The target is the alpha-galactosidase NEW3 domain-containing protein from a candidate division WOR-3 bacterium.

Target sequence: MKKFLLFLPIFLFAQLEFYPLSDTIGNIPVDSFVLFKFYLRNTSPINQVYEIKALPYSAPNNWSGILCVKNRCVEIPVPLYDTLRANEFDTTIHLTIYPNNQSGEGIYCLKVKSLNDTTIRDSQFVYIFTTGIKEDNSLVIKKAQKEKRFISIIGSFIFLPKRKGVYFQKGKIVLYY

Starting minibinder sequence: GFEALRRMGVDIFQRALAELEREHREAKDADPEIRQERQALLVYLRAQLRKMKEAETEEEIYNLGYNMRIIVLHILSQ

Predicted starting complex, target first:
């Protein structure tokens, strides 16, 4: 009898649910990126404003990350805020990590904290390993070449320039007259 | 010189980013997940462009250009 009552109040006192919707381990080439997705639910009886912030716990210096909530994205560690009514949830939370061509291993912490009651908080860790193998970009280049837009050009594909300017070719900056 | 190289790289990616940002604002994508992913990629590109403006070596310019080019092409492939 008391054991059931004790466990029931504990479950009723849960005031948020925060968990990953994707794997929390990424294994990627150094010139790629990986996206981690999360679920947040306000299980409290009142409206809550959550501060959501991602921080490197351990990562190579050149690595960067972008946090998104709904239609807002920021460079980490800049926080975002998520207002959720009682029992409302958000599945739009994602963290994207970019190794920026620097090999290594990274650990990032995604933290959630209620501004209404800072004792209501949780965190999740993500882990990124790099393979050192660069991604094959030949297919992406072919798709981009089908686009009718004028942007900086790579390699053997150069848009017909309508203006003199500076263009990007085979990882070099080139001047078009 | 180095400053001319940096200015040229910044000019290329500033123009590319402005066009991609304009098209993002005007897009009527039905898939909100793809739209959110593109928003993250555009914010990344703007951050890398800021780093290119502050770069102090040619190696930095070329490395930033390589990383940014890959992401530009990824957005175009969506």
């Amino acid at each position: 009898m008391k054991k059931f009552l004790l466990f029931l109040p504990i479950f009723l006192f849960a005031q948020l649910e925060f968990y990953p919707l994707s794997d929390t381990i990424g294994n990627i080439p150094v010139d790629s990126f990986v996206l981690f997705k999360f679920y947040l639910r306000n299980t409290s009886p009142i409206n809550q404003v959550y501060e959501i912030k991602a921080l490197p716990y351990s990562a190579p210096n050149n690595w960067s990350g972008i946090l998104c909530v709904k239609n807002r994205c920021v460079e980490i560690p800049v926080p975002l805020y998520d207002t959720l009514r009682a029992n409302e949830f958000d599945t739009t939370i994602h963290l994207t990590i970019y190794p920026n061509n620097q090999s290594g291993e990274g650990i990032y912490c995604l933290k959630v904290k209620s501004l209404n009651d800072t004792t209501i908080r949780d965190s999740q860790f993500v882990y990124i390993f790099t393979t050192g193998i660069k991604e094959d970009n030949s297919l992406v280049i072919k798709k981009a070449q089908k686009e009718k837009r004028f942007i900086s050009i790579i390699g053997s594909f150069i848009f017909l320039p309508k203006r003199k300017g500076v263009y990007f070719q085979k990882g070099k900056i080139v001047l078009y007259y | 010189g180095f400053e001319a190289l940096r200015r040229m790289g910044v000019d290329i990616f500033q123009r590319a980013l402005a066009e991609l940002e304009r098209e993002h604002r005007e897009a009527k994508d039905a898939d909100p997940e793809i739209r959110q992913e593109r928003q993250a990629l555009l914010v990344y590109l703007r951050a890398q462009l800021r780093k290119m403006k502050e770069a102090e070596t040619e190696e930095e310019i070329y490395n930033l250009g390589y990383n940014m080019r890959i992401i530009v092409l990824h957005i175009l492939s969506q």

Every structure and binding effect here is a computer prediction, not a measurement.

Q: How would you characterise the predicted effect of the binder substitution M8K?

A: Strongly unfavourable: predicted binding suffers badly. M8, in the binder's first helix, has no stable contact with the target, and with lysine there the complex cannot be modelled reliably. A nonpolar side chain becomes charged, but no lost contact explains the drop. The starting design stays.

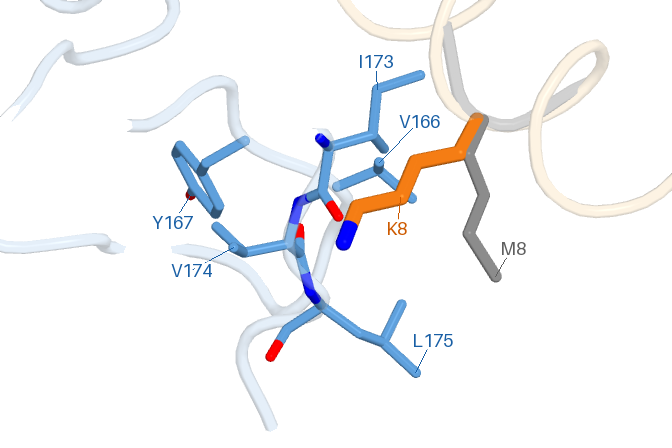
M8K overlaid on the earlier pose near target V166, I173 and L175, with the old side chain gray, the new one orange and target residues blue. Each close-up shows one of several predicted models, with close polar atoms joined by dashes; a bond that most other predictions lack is treated as absent in the text.

Q: Is the candidate with E37Q and L73D worth synthesizing if my goal is tighter predicted binding?

A: No, it is predicted to bind far worse. Binder E37, in the second helix, lies against target L35, while binder L73, in the third, grazes target V140. The candidate finds no convincing placement. A carboxylate beside valine could be costly, but the two substitutions cannot be judged separately here.

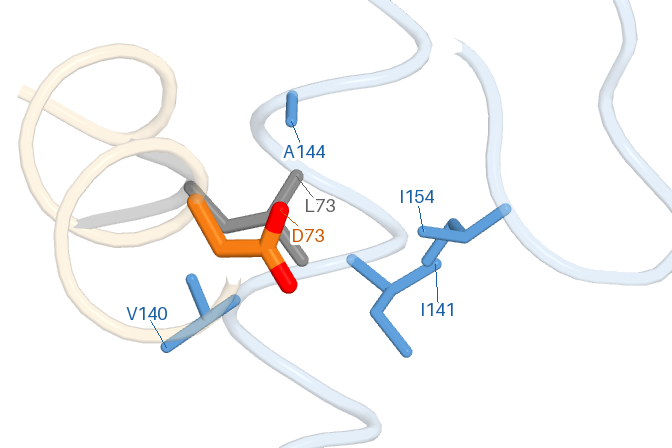
L73D overlaid on the earlier pose, with target V140, I141, A144 and I154.

Q: Is predicted binding worse or better with E33A and Y44W?

A: Much worse. In the second helix, binder E33 forms a salt bridge with target K37, and binder Y44 rests on target I66, Y98 and N100, hydrogen bonding to N100. Alanine has no charge, and tryptophan is bulkier and lacks the hydroxyl. Either could be why no dependable binding mode emerges.

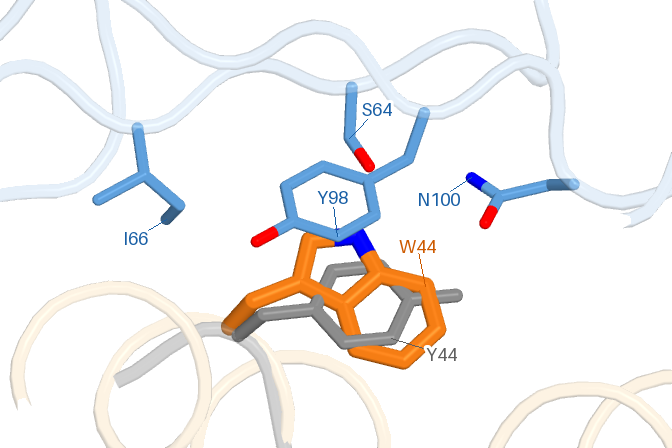
Y44W overlaid on the earlier pose, with target S64, I66, Y98 and N100.

Q: What is R69A expected to do to binding?

A: Predicted binding suffers severely. Binder R69, in the third helix, holds no lasting contact with the target, yet trimming it to alanine leaves the docking uncertain. The contacts offer no explanation.

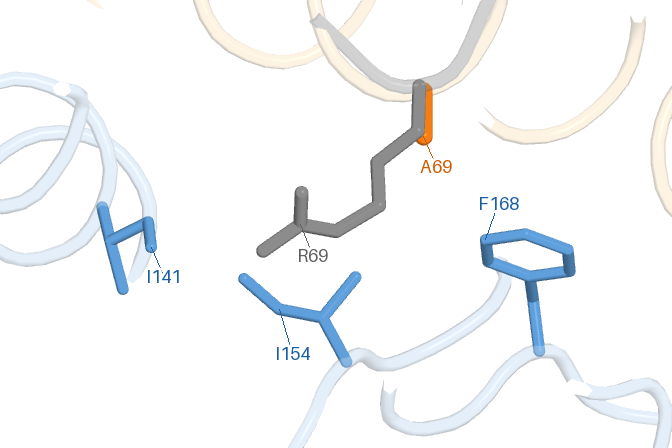
R69A overlaid on the earlier pose, with target I141, I154 and F168.

Q: Going by the predictions, would N67H be worth making to raise the expected affinity?

A: No, it is predicted to bind much more weakly. Binder N67, in the third helix, sits against N100 in a target loop, and the histidine candidate has no trustworthy bound structure. A rigid ring may fit this polar spot less well than a small amide.

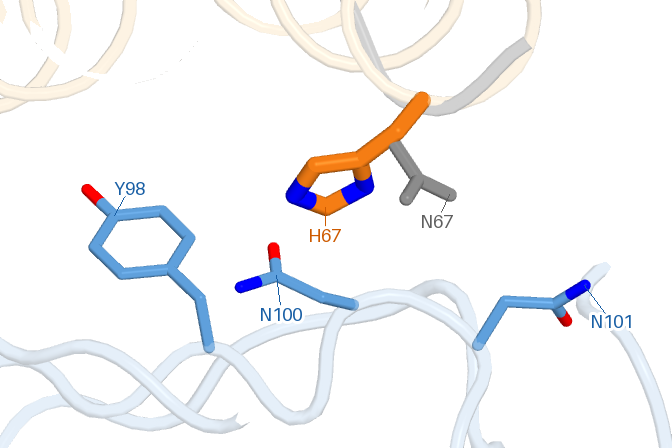
N67H overlaid on the earlier pose, with target Y98, N100 and N101.

Q: Do Y44E and L73V together make predicted binding worse or better?

A: Far worse, with no reliable complex. Glutamate replaces the binder's aromatic ring with a charge beside target I66 and Y98, while valine shortens a side chain that only brushes target V140. Losing the ring seems the greater disruption, though this pair cannot show it.

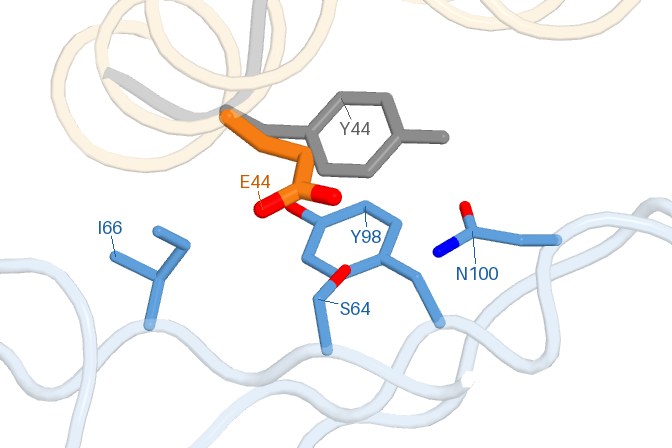
Y44E overlaid on the earlier pose, with target S64, I66, Y98 and N100.

Q: How would you describe the predicted effect of M8F with E33M?

A: Very unfavourable. Binder M8 has no regular target partner, whereas methionine at binder position 33 cannot make glutamate's salt bridge to target K37. The model settles on no clear arrangement. Both candidates lacking E33 fare badly, but each carries a second substitution, so the bridge's importance remains an inference.

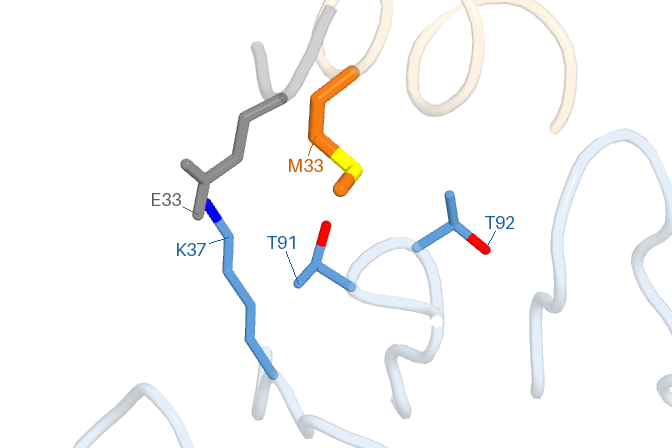
E33M with target K37, T91 and T92.

Q: If I want a design predicted to bind more tightly, should I synthesize E37Q alone?

A: No, predicted binding is far weaker. Glutamine keeps the shape of binder E37 and removes its charge, which is enough to leave the placement unresolved. The contact with nonpolar target L35 does not explain why. The drop seen earlier therefore need not come from L73D. The starting design remains the best design so far.

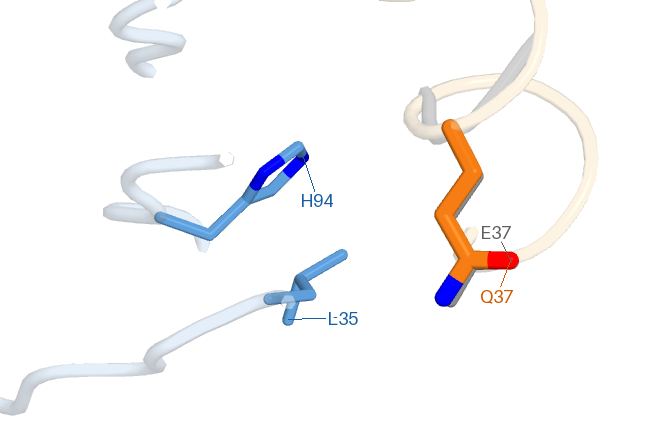
E37Q overlaid on the earlier pose, with target L35 and H94.

Q: Is binding predicted to be worse or better with H74R?

A: Better. Binder H74, in the third helix, leans on target F33. Arginine keeps that contact and adds a salt bridge to E135 in a target loop. Its reach and positive charge plausibly account for the gain, although the binder also shifts and its A40 loses contact with target I66. H74R is carried forward.

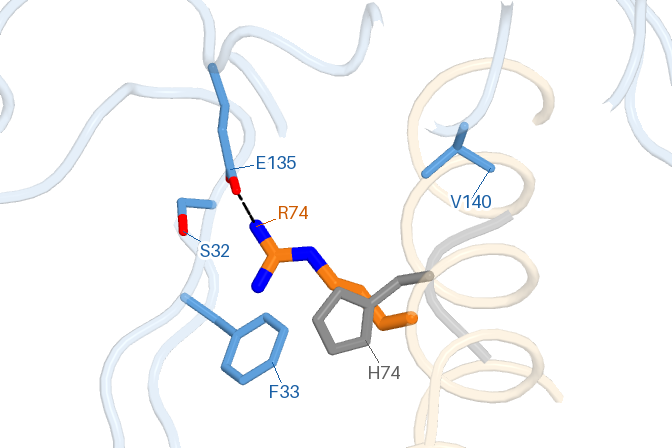
H74R with target S32, F33, E135 and V140.

Q: What effect is Y44L predicted to have on the best design so far?

A: Binding suffers heavily in the prediction. Binder Y44 covers target I66 and Y98 and hydrogen bonds to N100; with leucine, no credible complex forms in the model. This substitution isolates the position and suggests that hydrophobicity alone is not enough. Tyrosine's flat ring and hydroxyl tip would also explain why tryptophan and glutamate appear to be poor replacements.

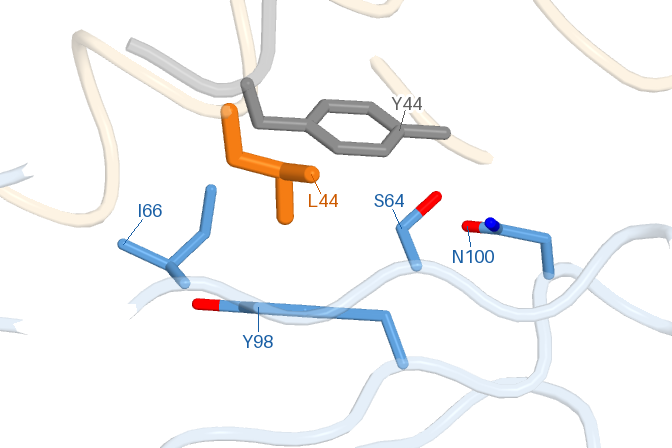
Y44L with target S64, I66, Y98 and N100.

Q: Is E19D worth synthesizing if I am after higher predicted affinity?

A: Probably not; predicted binding looks unchanged. Binder E19, in the first helix, has no persistent target contact at this stage. The shorter aspartate keeps the charge and, as the binder shifts, just brushes target I153 and I154, apparently too lightly to matter. E19 stays.

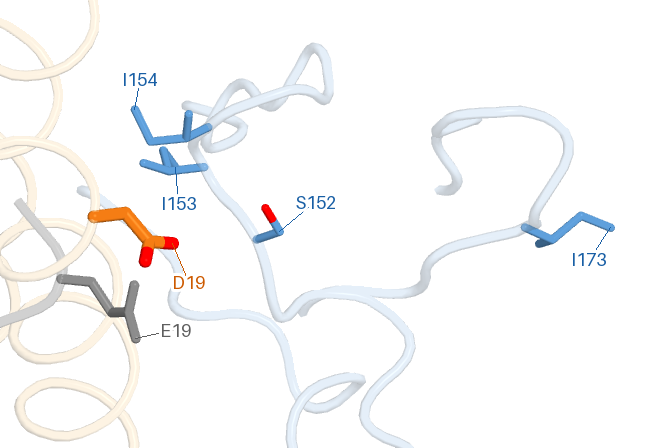
E19D with target S152, I153, I154 and I173.

Q: Does R69S make predicted binding worse or better?

A: Better. Binder R69 now grazes target I141, whereas serine packs against V166 on a target strand. Elsewhere, binder N67 gains a hydrogen bond to target N101, and binder S77 meets target V140. Serine may let the third helix seat more closely. Small size cannot be the whole story, since alanine fares badly in the starting design; the hydroxyl or the presence of R74 may matter. R69S is kept alongside H74R.

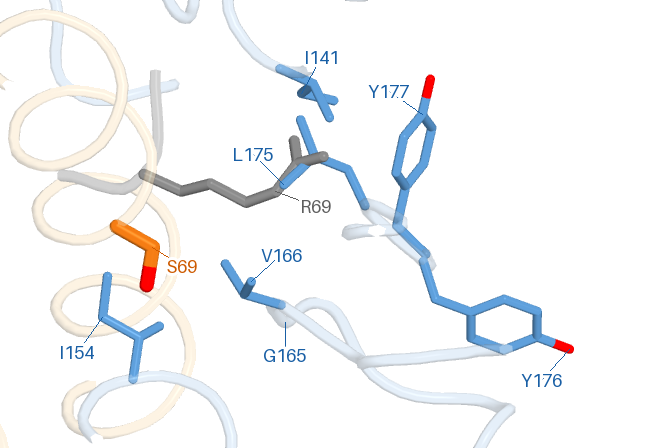
R69S with target I141, I154, V166 and L175.

Q: How would you characterise the predicted effect of Q39L with S77A?

A: Favourable: modelled binding improves. In the second helix, binder Q39 touches target C73, and leucine extends that packing to target R72. Near the end of the third helix, alanine keeps the contacts of binder S77 with target V140 and K143. Both side chains are less polar and favour helices, which may suit packing against valine, cysteine and the hydrocarbon stems of arginine and lysine. Neither can be credited alone, and both join the best design so far.

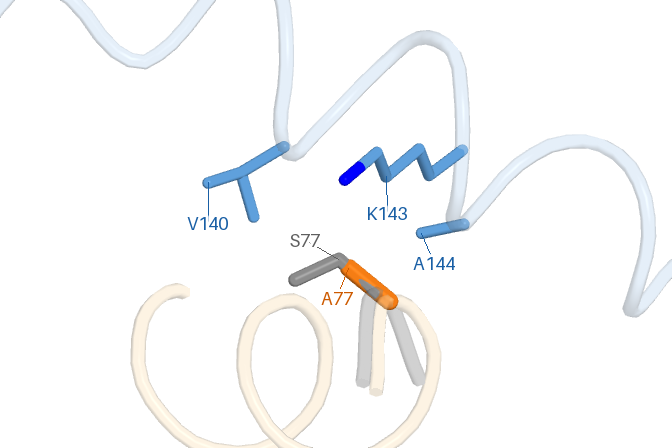
S77A with target V140, K143 and A144.

Q: For tighter predicted binding, is a candidate with I12L and N63H worth making?

A: No, it is expected to bind far worse. Binder I12, in the first helix, packs against target S156 and F157, and binder N63, in the third, hydrogen bonds to target K164. Neither replacement holds a stable contact. The binder shifts, and its A47, Y62 and Y66 lose their packing on target E75, R163 and D31, respectively. Either change in shape could be unseating the wider interface.

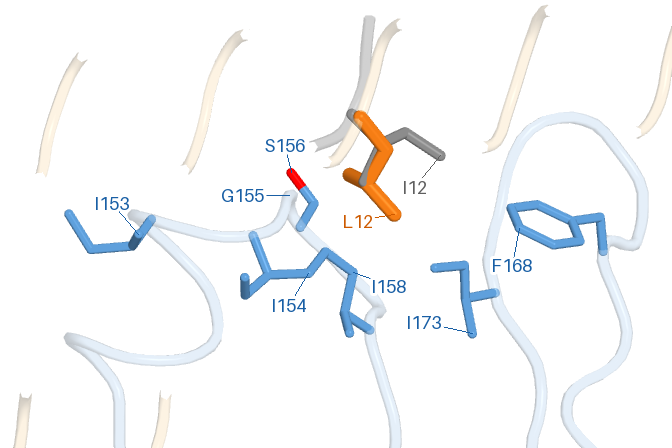
I12L with target I153, I154, S156 and F168.

Q: Is predicted binding worse or better with E19R?

A: Worse. In the best design so far, binder E19 lies against target F150, while arginine only skims target I154. The binder moves, parting its I12 from target S156 and F157 and its F13 from F157. Since aspartate was tolerated earlier, the extra length or reversed charge may be what displaces the first helix. E19 stays.

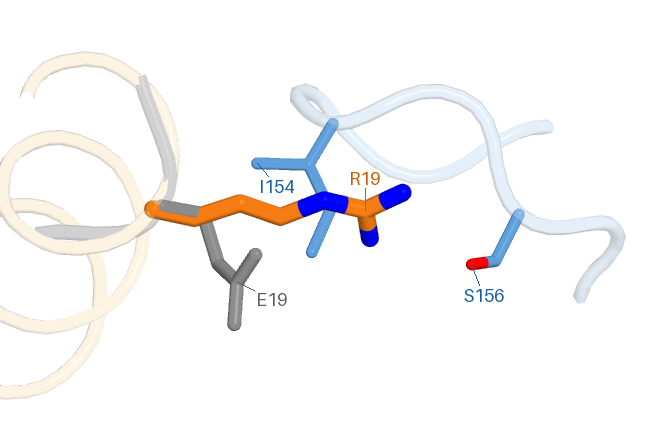
E19R with target I154 and S156, the old binder overlaid on the new pose.

Q: What are E37Q and Q78M together predicted to do to binding?

A: The effect is neutral: predicted binding is about the same. Binder position 37 only brushes target L35 with either side chain, and the terminal position 78 has no stable contact before or after. Binder I12 loses target S156 at little apparent cost. E37Q's heavy penalty in the starting design does not recur, perhaps because the interface is now better anchored, though Q78M could contribute. Neither is kept.

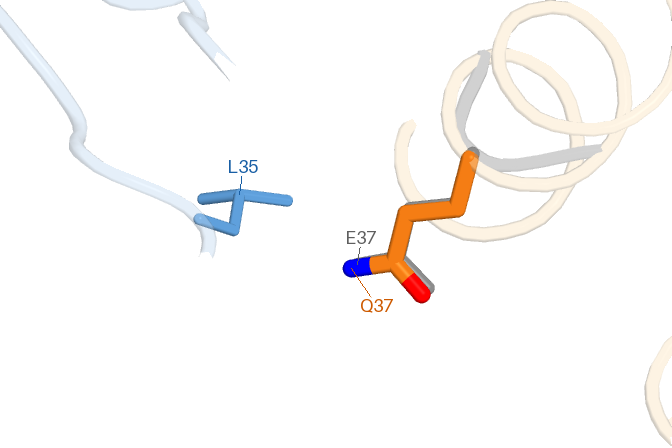
E37Q with target L35.

Q: Is M8K worth synthesizing on the best design so far, if my goal is stronger predicted binding?

A: Probably not; computed binding hardly changes. Binder M8 grazes target L160, and lysine packs against it, presumably through its hydrocarbon stem, without a clear benefit. The same substitution is very damaging in the starting design, so its effect evidently depends on the rest of the binder. M8 stays.

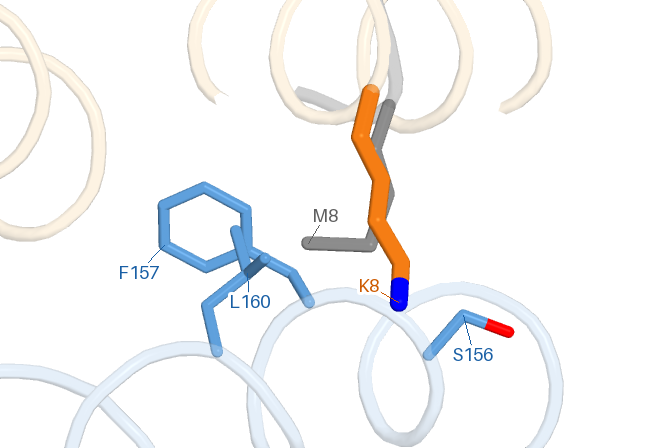
M8K with target S156, F157 and L160.

Q: Do E37I and S69N make predicted binding worse or better?

A: Much worse. Isoleucine at binder position 37 packs more fully against target L35, and asparagine at 69 still meets target V166. However, binder I12 loses target S156, and binder F13 loses target F157. The larger asparagine might disturb the first helix, or the branched isoleucine might unsettle the second; the pair leaves this open. Neither is kept.

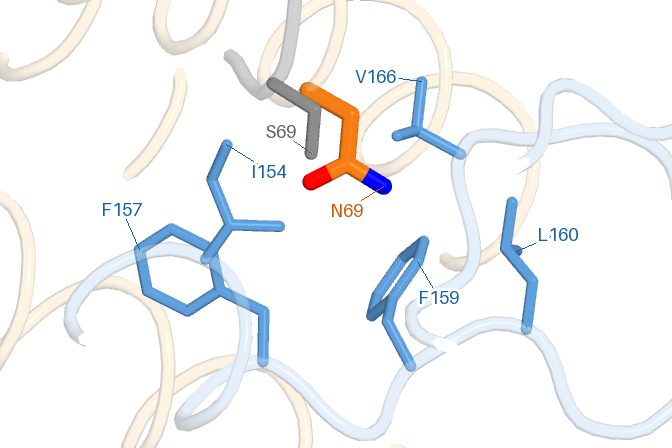
S69N with target I154, F157, L160 and V166.

The best design overall carries Q39L, R69S, H74R and S77A. It is predicted to bind far better than the starting design, with a confidently modelled interface.

Final sequence: GFEALRRMGVDIFQRALAELEREHREAKDADPEIRQERLALLVYLRAQLRKMKEAETEEEIYNLGYNMSIIVLRILAQ

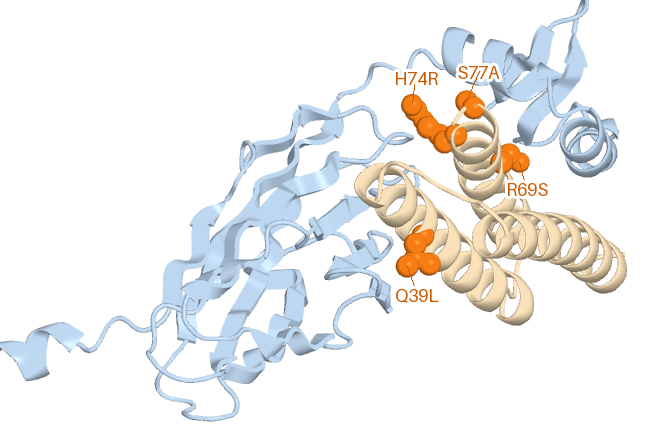
The final complex, with the target pale blue, the binder pale orange and side chains that differ from the start as orange spheres.

Against this target, the predictions favour contacts from all three binder helices. The second helix wants tyrosine at 44, packing on target I66 and Y98 and hydrogen bonding to N100, with nonpolar L39, L41 and V43 against target C73, F33 and I66. Around these, binder E33 and R50 pair with target K37 and E75, and binder Q36 hydrogen bonds to target H94 and the backbone of K70 and T92.

In the third helix, the best-supported choices are arginine at 74, spanning target F33 and E135, and serine at 69, against target V166. Binder N63, Y66 and N67 supply hydrogen bonds to target K164, D31 and N101, and binder E58 pairs with target R163. Nonpolar I70, I71, L73, L76 and A77 cover target L175, F33, I173, F150 and V140. In the first helix, binder I12 and F13 meet target F157, E19 and L20 meet target F150, and E23 pairs with target R149. Many of these positions are never varied, so their preferences rest on modelled contacts alone.

The predictions argue against replacing binder Y44, against arginine at 19 and, in the starting design, against histidine at 67 or alanine at 69. They also discourage the pairs I12L with N63H and E37I with S69N and, less certainly, removing the charge at 33. A new local contact brings no predicted gain by itself, especially when the first helix loses its hold on target F157.